# A nanobody against Shewanella LolB

The target is the outer-membrane lipoprotein LolB from Shewanella: MNNLKRFTESIFSCIALSTLLFLGGCQTLPPADDLTPITVSHPDQAKAWELQGKLAIKTPEDKLSANLYWRHSEERDELTLTTMLGTTVLTLEATPNSAHLHIDGKDFKDNNAQDLLERVSGWSIPLADLPLWITGQIGSQDRVLSRDSKANPKQLINDQTPPSWVVEFLSWQLQSGAHIPHQLKLERGDLQLKLQINQWQALGKATIMIGEKP

The starting binder is a 126-residue nanobody: EVQLLESGGGLVQAGDSLRLSCAASGRTDLILTMGWFRQAPGKEREFVAAIRFFGDKTYYADSVKGRFTISRDNAKNTVYLQMNSLKPEDTAIYYCAASERLGFGTISKLDLYDYWGQGTQVTVSS

This is the structural model for those sequences.
């Protein structure tokens, strides 16, 4: 009688653990498109990509470190923040006209991802500019303050909305054939973000391979 | 449309422990941060502790760090403040507070918090 209840509780616990492993391994961020890995010579040739790295956020009262996964395309952004222990703490799914933020088992929706993230976090993190900056590109509203000896941007400023964003490109690397930042730091007022890009994979539509030999 | 109900206050002696509870009701689907503030007679309300519903990250005022622990019960939307090694200086009305925002960089600021409880008295005698 009591042993049967204990056995069923044990089996239930094992099933729950298996379900978590299964969900974590098989269902996270499936591609919704026909995009495949490509090689590029400059990051502006990649209209879609995946990024894996580390994000640190620092203010006078706060420090946060997380693993970042980001799948970007012209139609969709999918971001996941996980703790260093592997627990997902935030997911954001966005299109030009919709945003869905999931935190603490709670769902938040808006028509605009920038507005949603700002409302929930209180930070005006520039989601439209970040794709350019993390690949070392200069947006039309950015001003380059300095360059290194290889002509890479070293520091840029964006003062569209005071206080200004200052971006520092601390180191560079080759990923998917393109020269992109390895580490960068973004500052606005008391807010500091530091990104380390561990992997950046350019994505594109499969080339039709009619008559081409490998 | 969020209501907060504190409990667990009382009179204790220096060195004792107390545990405060704060139960949230109503639109708890909106809450992303909860915390505790306190107000001693003749003083302004001051930050004590908070928990951000983002990896359950916790924050403490320097005056209570190492003695107080904030935690929560996810199933009940209840936040606890375990207060150990209480001192007469801890005597105050303790208020539970909640926010619909994560509070990055503002966790200790009064204006982050949208909802407040009625307070519970904690008195620590020598």

Numbering runs sequentially along each chain, without an antibody scheme. The site on LolB is mostly strands, with hydrophobic Leu64, Val89, Leu90, Ile103 and Phe108, plus a helix carrying Val120. Its charged residues include Glu61, Asp62, Asp104 and Lys106. All structures here are computed, and each change in binding is a model's assessment of the interface, not a measurement. Each mutant is built from and compared with the parent sequence, the best design so far.

1. L30K in CDR1 with D111S in CDR3 gives a predicted gain, and both swaps are kept. Leu30 has no stable contact, whereas Lys30 lies against target Phe108 and hydrogen-bonds to the backbone of target Asp107, fitting uses for a long aliphatic stem and an amino tip. Binder position 111 stays out of steady contact, so the lysine is the likelier cause, though it is not tested alone.

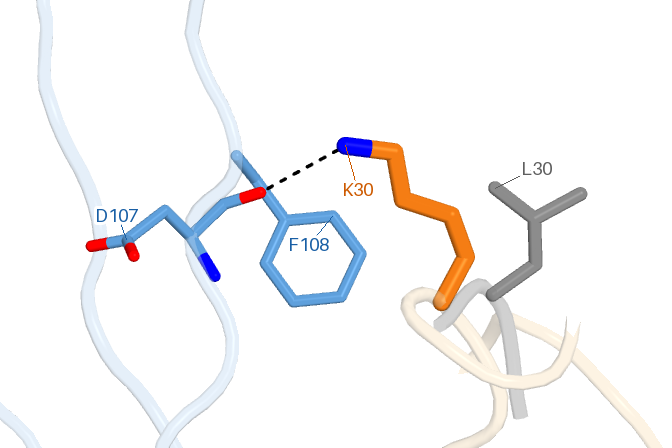
L30K beside target Asp107 and Phe108, with the old side chain gray, the new one orange and target residues blue. Only one of the repeated predictions is pictured each time, with dashes for its possible hydrogen bonds; the text counts only contacts that most of the models share.

2. With L32K in CDR1 and L102V in CDR3, computed binding goes down sharply. In the parent sequence both leucines rest on target Ile103, with Leu32 also reaching target Phe108 and Leu102 target Val120. The mutant cannot be placed reliably. A charge or a shorter side chain could each spoil this hydrophobic fit.

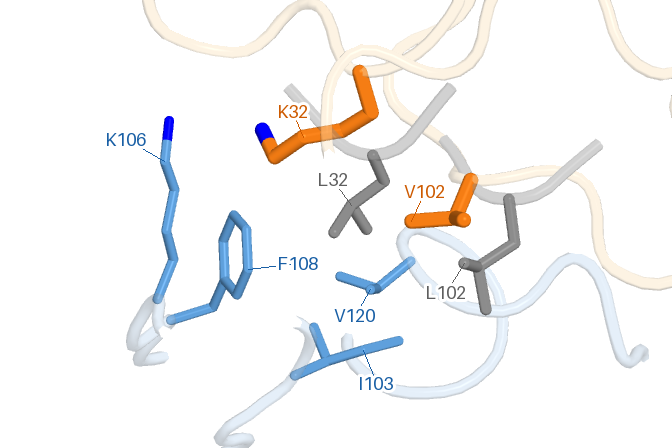
L32K and L102V with target Ile103, Lys106, Phe108 and Val120.

3. R101Y in CDR3 is expected to reduce affinity. Arg101 lies against target Val120, while the tyrosine leans on target Arg119 instead, and binder Lys30 loses its hydrogen bond. A rigid ring may follow this helix less well than a flexible chain.

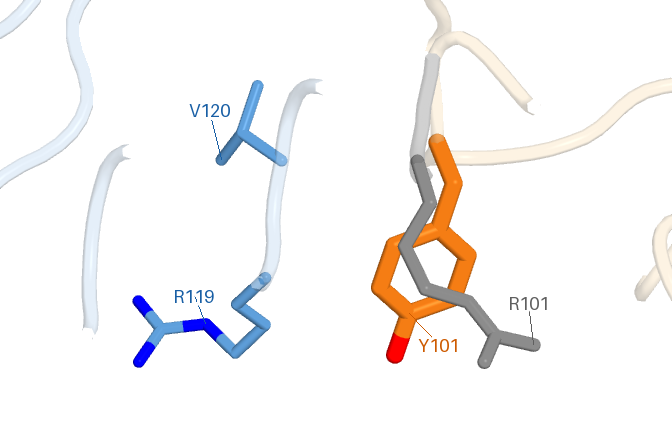
R101Y with target Arg119 and Val120.

4. G103E and T106K, both in CDR3, bring a large predicted loss. Old and new residues alike only graze LolB. Elsewhere, binder Lys57 gains a salt bridge to target Asp62, but binder Phe53 and Phe54 come away from target Asp104 and Leu90, respectively. The damage may therefore be indirect.

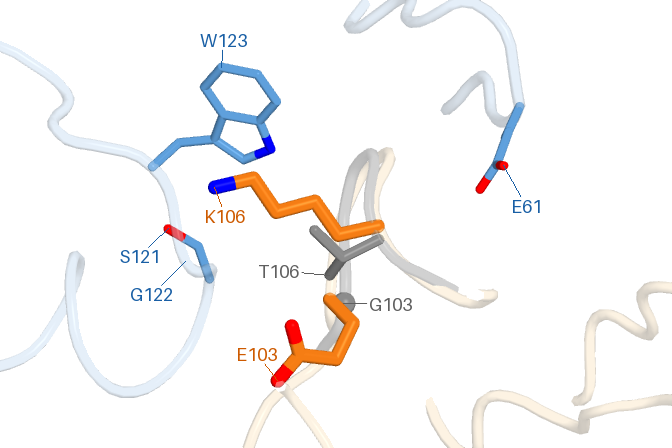
G103E and T106K with target Glu61, Ser121, Gly122 and Trp123.

5. Computed binding goes down steeply when the reversion K30L is paired with R52Y in CDR2. Leu30 cannot make the lysine's hydrogen bond and only brushes target Phe108, while Tyr52 gives up the arginine's salt bridge to target Asp62. This fits a useful role for Lys30, although the two effects cannot be separated.

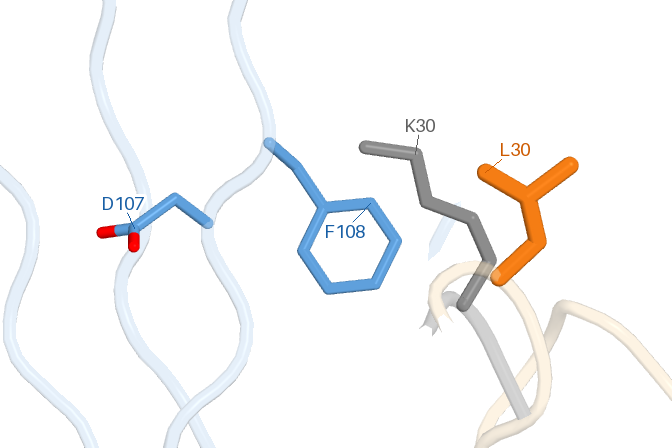
K30L with target Asp107 and Phe108.

6. R52K and Y59I in CDR2 leave predicted affinity essentially unchanged, so neither is kept. Lys52 preserves the positive charge and the bridge to target Asp62. Ile59 settles against that same aspartate, where Tyr59 only skims target Glu61. Binder Thr28 and Ile107 also gain backbone hydrogen bonds, with no net benefit.

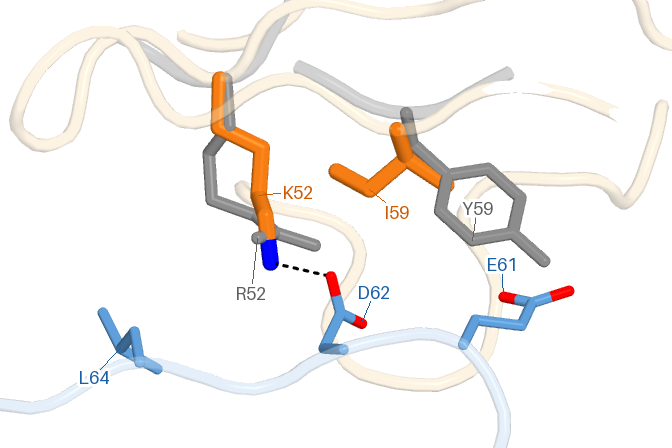
R52K and Y59I with target Glu61, Asp62 and Leu64.

7. G105N with I107V, in CDR3, is expected to reduce affinity greatly. Gly105 sits lightly among target Thr59, Glu61, Asp62 and Trp123, and the asparagine lies against that threonine. Val107 loses the isoleucine's faint touch on target Glu61, and binder Ile31 loses its backbone hydrogen bond to target Lys106. The loop may need glycine's small size or backbone freedom.

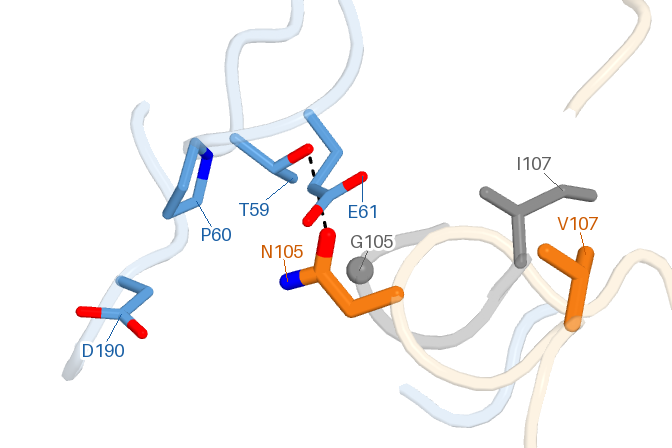
G105N and I107V with target Thr59, Pro60, Glu61 and Asp190.

8. D29F in CDR1 and F104Y in CDR3 produce a large predicted loss, with no trustworthy model of the complex. In the parent sequence Asp29 hardly meets LolB, whereas Phe104 nestles against target Leu64 and Trp123. An added hydroxyl could be costly in those nonpolar surroundings, though D29F may also contribute.

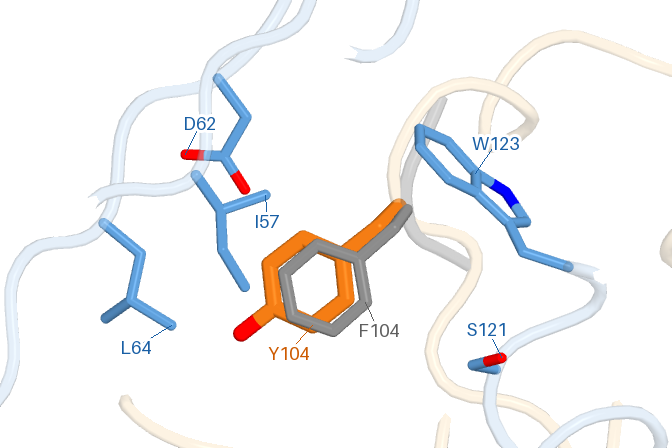
F104Y with target Ile57, Asp62, Leu64, Ser121 and Trp123.

9. With F54L in CDR2 and G103L in CDR3, computed binding goes up, and this becomes the parent sequence. Leu54 keeps the phenylalanine's hydrophobic contacts with target Leu64 and Val89, though not Leu90. Leu103, like the glycine, only grazes LolB, but its neighbour Phe104 gains contact with target Lys58 and Lys63. Either swap might help CDR3 seat better.

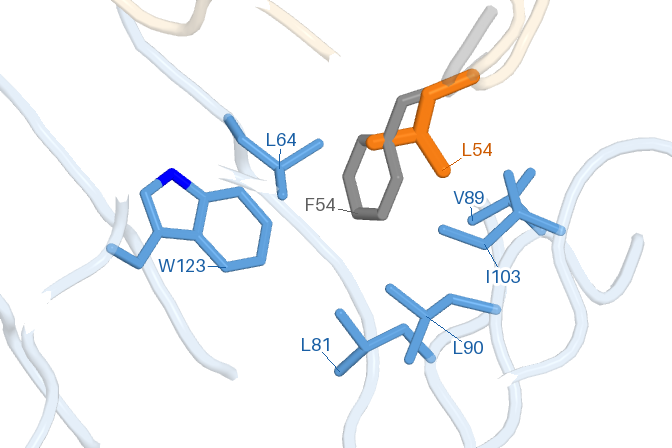
F54L with target Leu64, Leu81, Val89, Leu90, Ile103 and Trp123.

10. I31L in CDR1 plus R101W in CDR3 is expected to reduce affinity severely, and the binding mode becomes uncertain. In the parent sequence the Ile31 backbone bonds to target Lys106, and Arg101 brushes target Arg119 and Val120. The result echoes R101Y, suggesting that rings suit position 101 poorly, but I31L could matter as much.

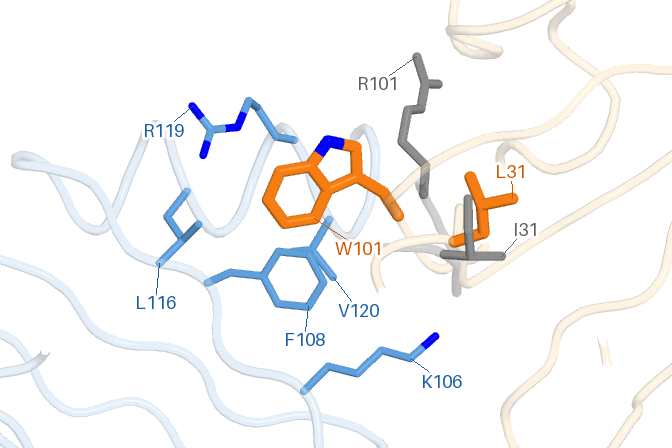
I31L and R101W with target Lys106, Phe108, Leu116, Arg119 and Val120.

11. L32I in CDR1 and G55F in CDR2 give a large predicted loss. Ile32 keeps target Phe108 but loses target Ile103. Where Gly55 merely skims target Val89, Phe55 lies against it and target Ala66 and Thr83. The nanobody shifts, and its Ile31 hydrogen bond disappears, so the new packing seems to come at the expense of the existing fit.

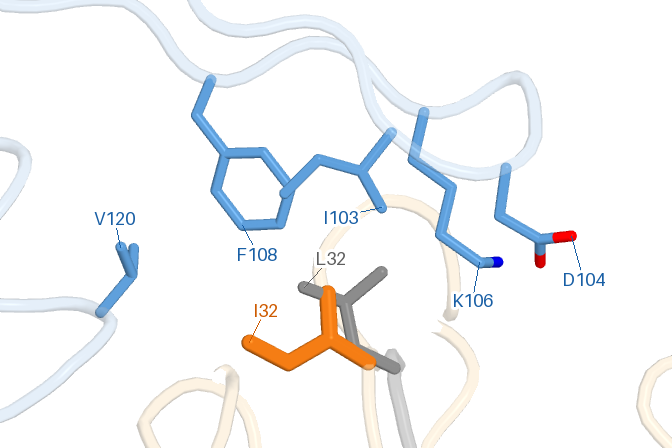
L32I with target Ile103, Asp104, Lys106, Phe108 and Val120.

12. After G55L in CDR2 and G105K in CDR3, computed binding goes down markedly. Leu55 gains contact with target Thr83, but Lys105 loses the glycine's backbone hydrogen bond to target Asp62 and forms no salt bridge in return. Binder Phe104 also leaves target Ile57 and Lys58. One or both glycine positions may have no room for a side chain.

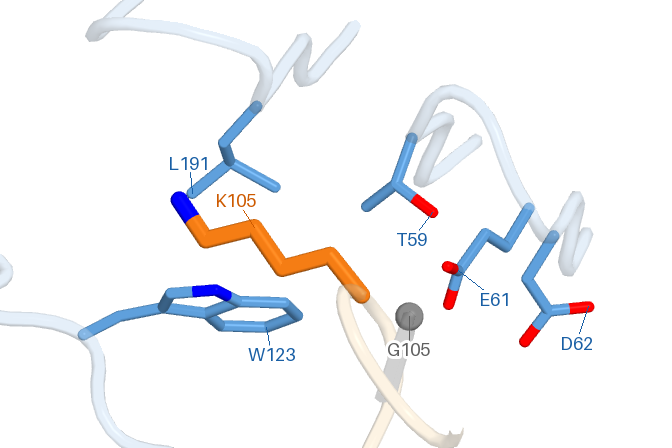
G105K with target Thr59, Glu61, Asp62, Trp123 and Leu191.

13. I31Q alone, in CDR1, causes a large predicted loss and leaves no reliable bound arrangement. Ile31 bonds to target Lys106 through its backbone, which glutamine also has, so the contacts do not explain the result. Perhaps the branched hydrophobic side chain supports the shape of CDR1.

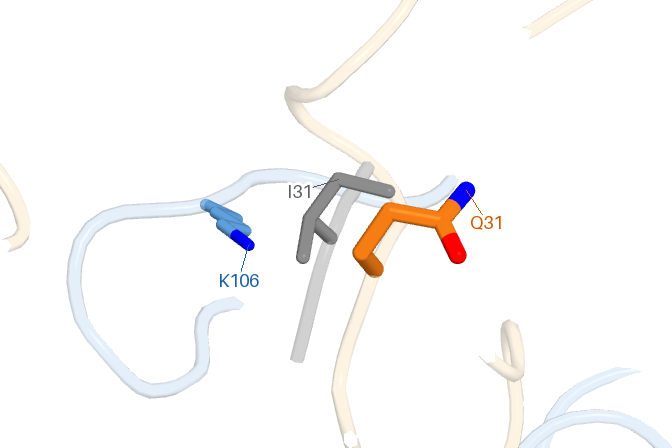
I31Q with target Lys106.

14. R52L alone, in CDR2, is expected to enhance affinity and is carried forward. The salt bridge to target Asp62 disappears, and Leu52 makes no lasting contact. Binder Leu54 also loses target Leu64, and binder Phe104 loses target Lys58. These contacts do not account for the gain, but the bridge is evidently dispensable in the model.

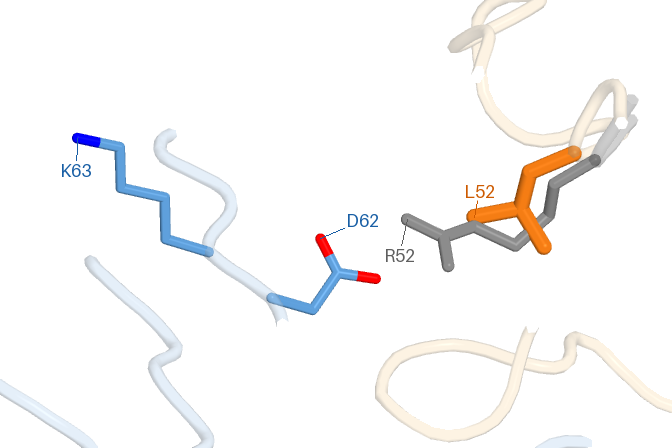
R52L with target Asp62 and Lys63.

15. With F104H and G105A in CDR3, computed binding goes down sharply, and the mutant's placement is uncertain. In the parent sequence Phe104 lies against target Ile57, Thr59, Asp62, Lys63 and Leu64, while the Gly105 backbone bonds to that aspartate. Smaller, more polar histidine may fill the space poorly, and even alanine's methyl could disturb the loop.

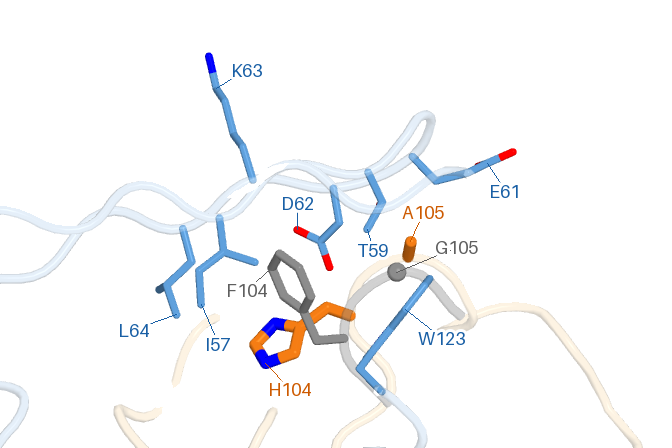
F104H and G105A laid onto the parent sequence's pose, with target Ile57, Thr59, Glu61, Asp62, Lys63, Leu64 and Trp123.

16. L54V in CDR2 gives a predicted loss. Leu54 reaches target Val89 and Leu90, while valine reaches only the former. Binder Lys30 regains its hydrogen bond to target Asp107, without making up the difference. Valine is probably too short for this patch.

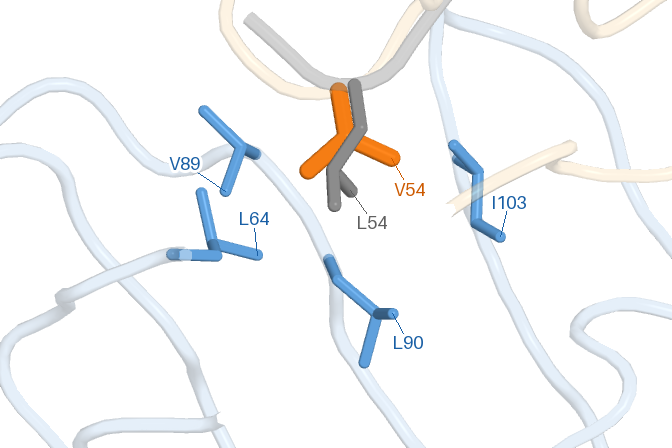
L54V with target Leu64, Val89, Leu90 and Ile103.

The best design is mutant 14, which carries L30K, R52L, F54L, G103L and D111S. Its interface is confidently modelled, and its computed binding is far better than the start's.

Its sequence is: EVQLLESGGGLVQAGDSLRLSCAASGRTDKILTMGWFRQAPGKEREFVAAILFLGDKTYYADSVKGRFTISRDNAKNTVYLQMNSLKPEDTAIYYCAASERLLFGTISKLSLYDYWGQGTQVTVSS

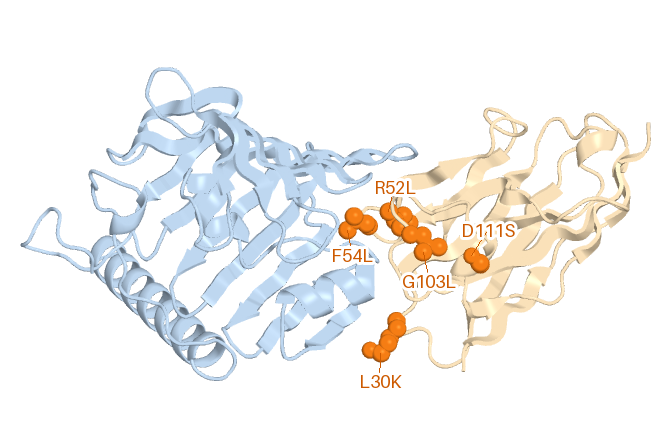
The final complex, with LolB pale blue, the nanobody pale orange and side chains that differ from the start as orange spheres.

The predictions favor hydrophobic contact from all three loops. In CDR1, that means Leu32 on target Ile103 and Phe108, alongside lysine at 30 and isoleucine at 31. In CDR2, leucine at 54 covers target Val89 and Leu90, and leucine is preferred to arginine at 52. In CDR3, Leu102 sits on target Val120, and Phe104 on target Ile57 and Leu64.

Around these, the backbones of binder residues 31, 102, 104 and 105 hydrogen-bond to target Lys106, Val120, Trp123 and Asp62, respectively. Binder Lys57 and Tyr59 also engage target Asp62, and framework Arg72 forms a salt bridge with target Asp104.

Single swaps argue against glutamine at binder position 31, valine at 54 and tyrosine at 101. With less certainty, because the swaps come in pairs, the predictions also favor keeping glycine at 55 and 105 and avoiding polar groups at 32 and 104.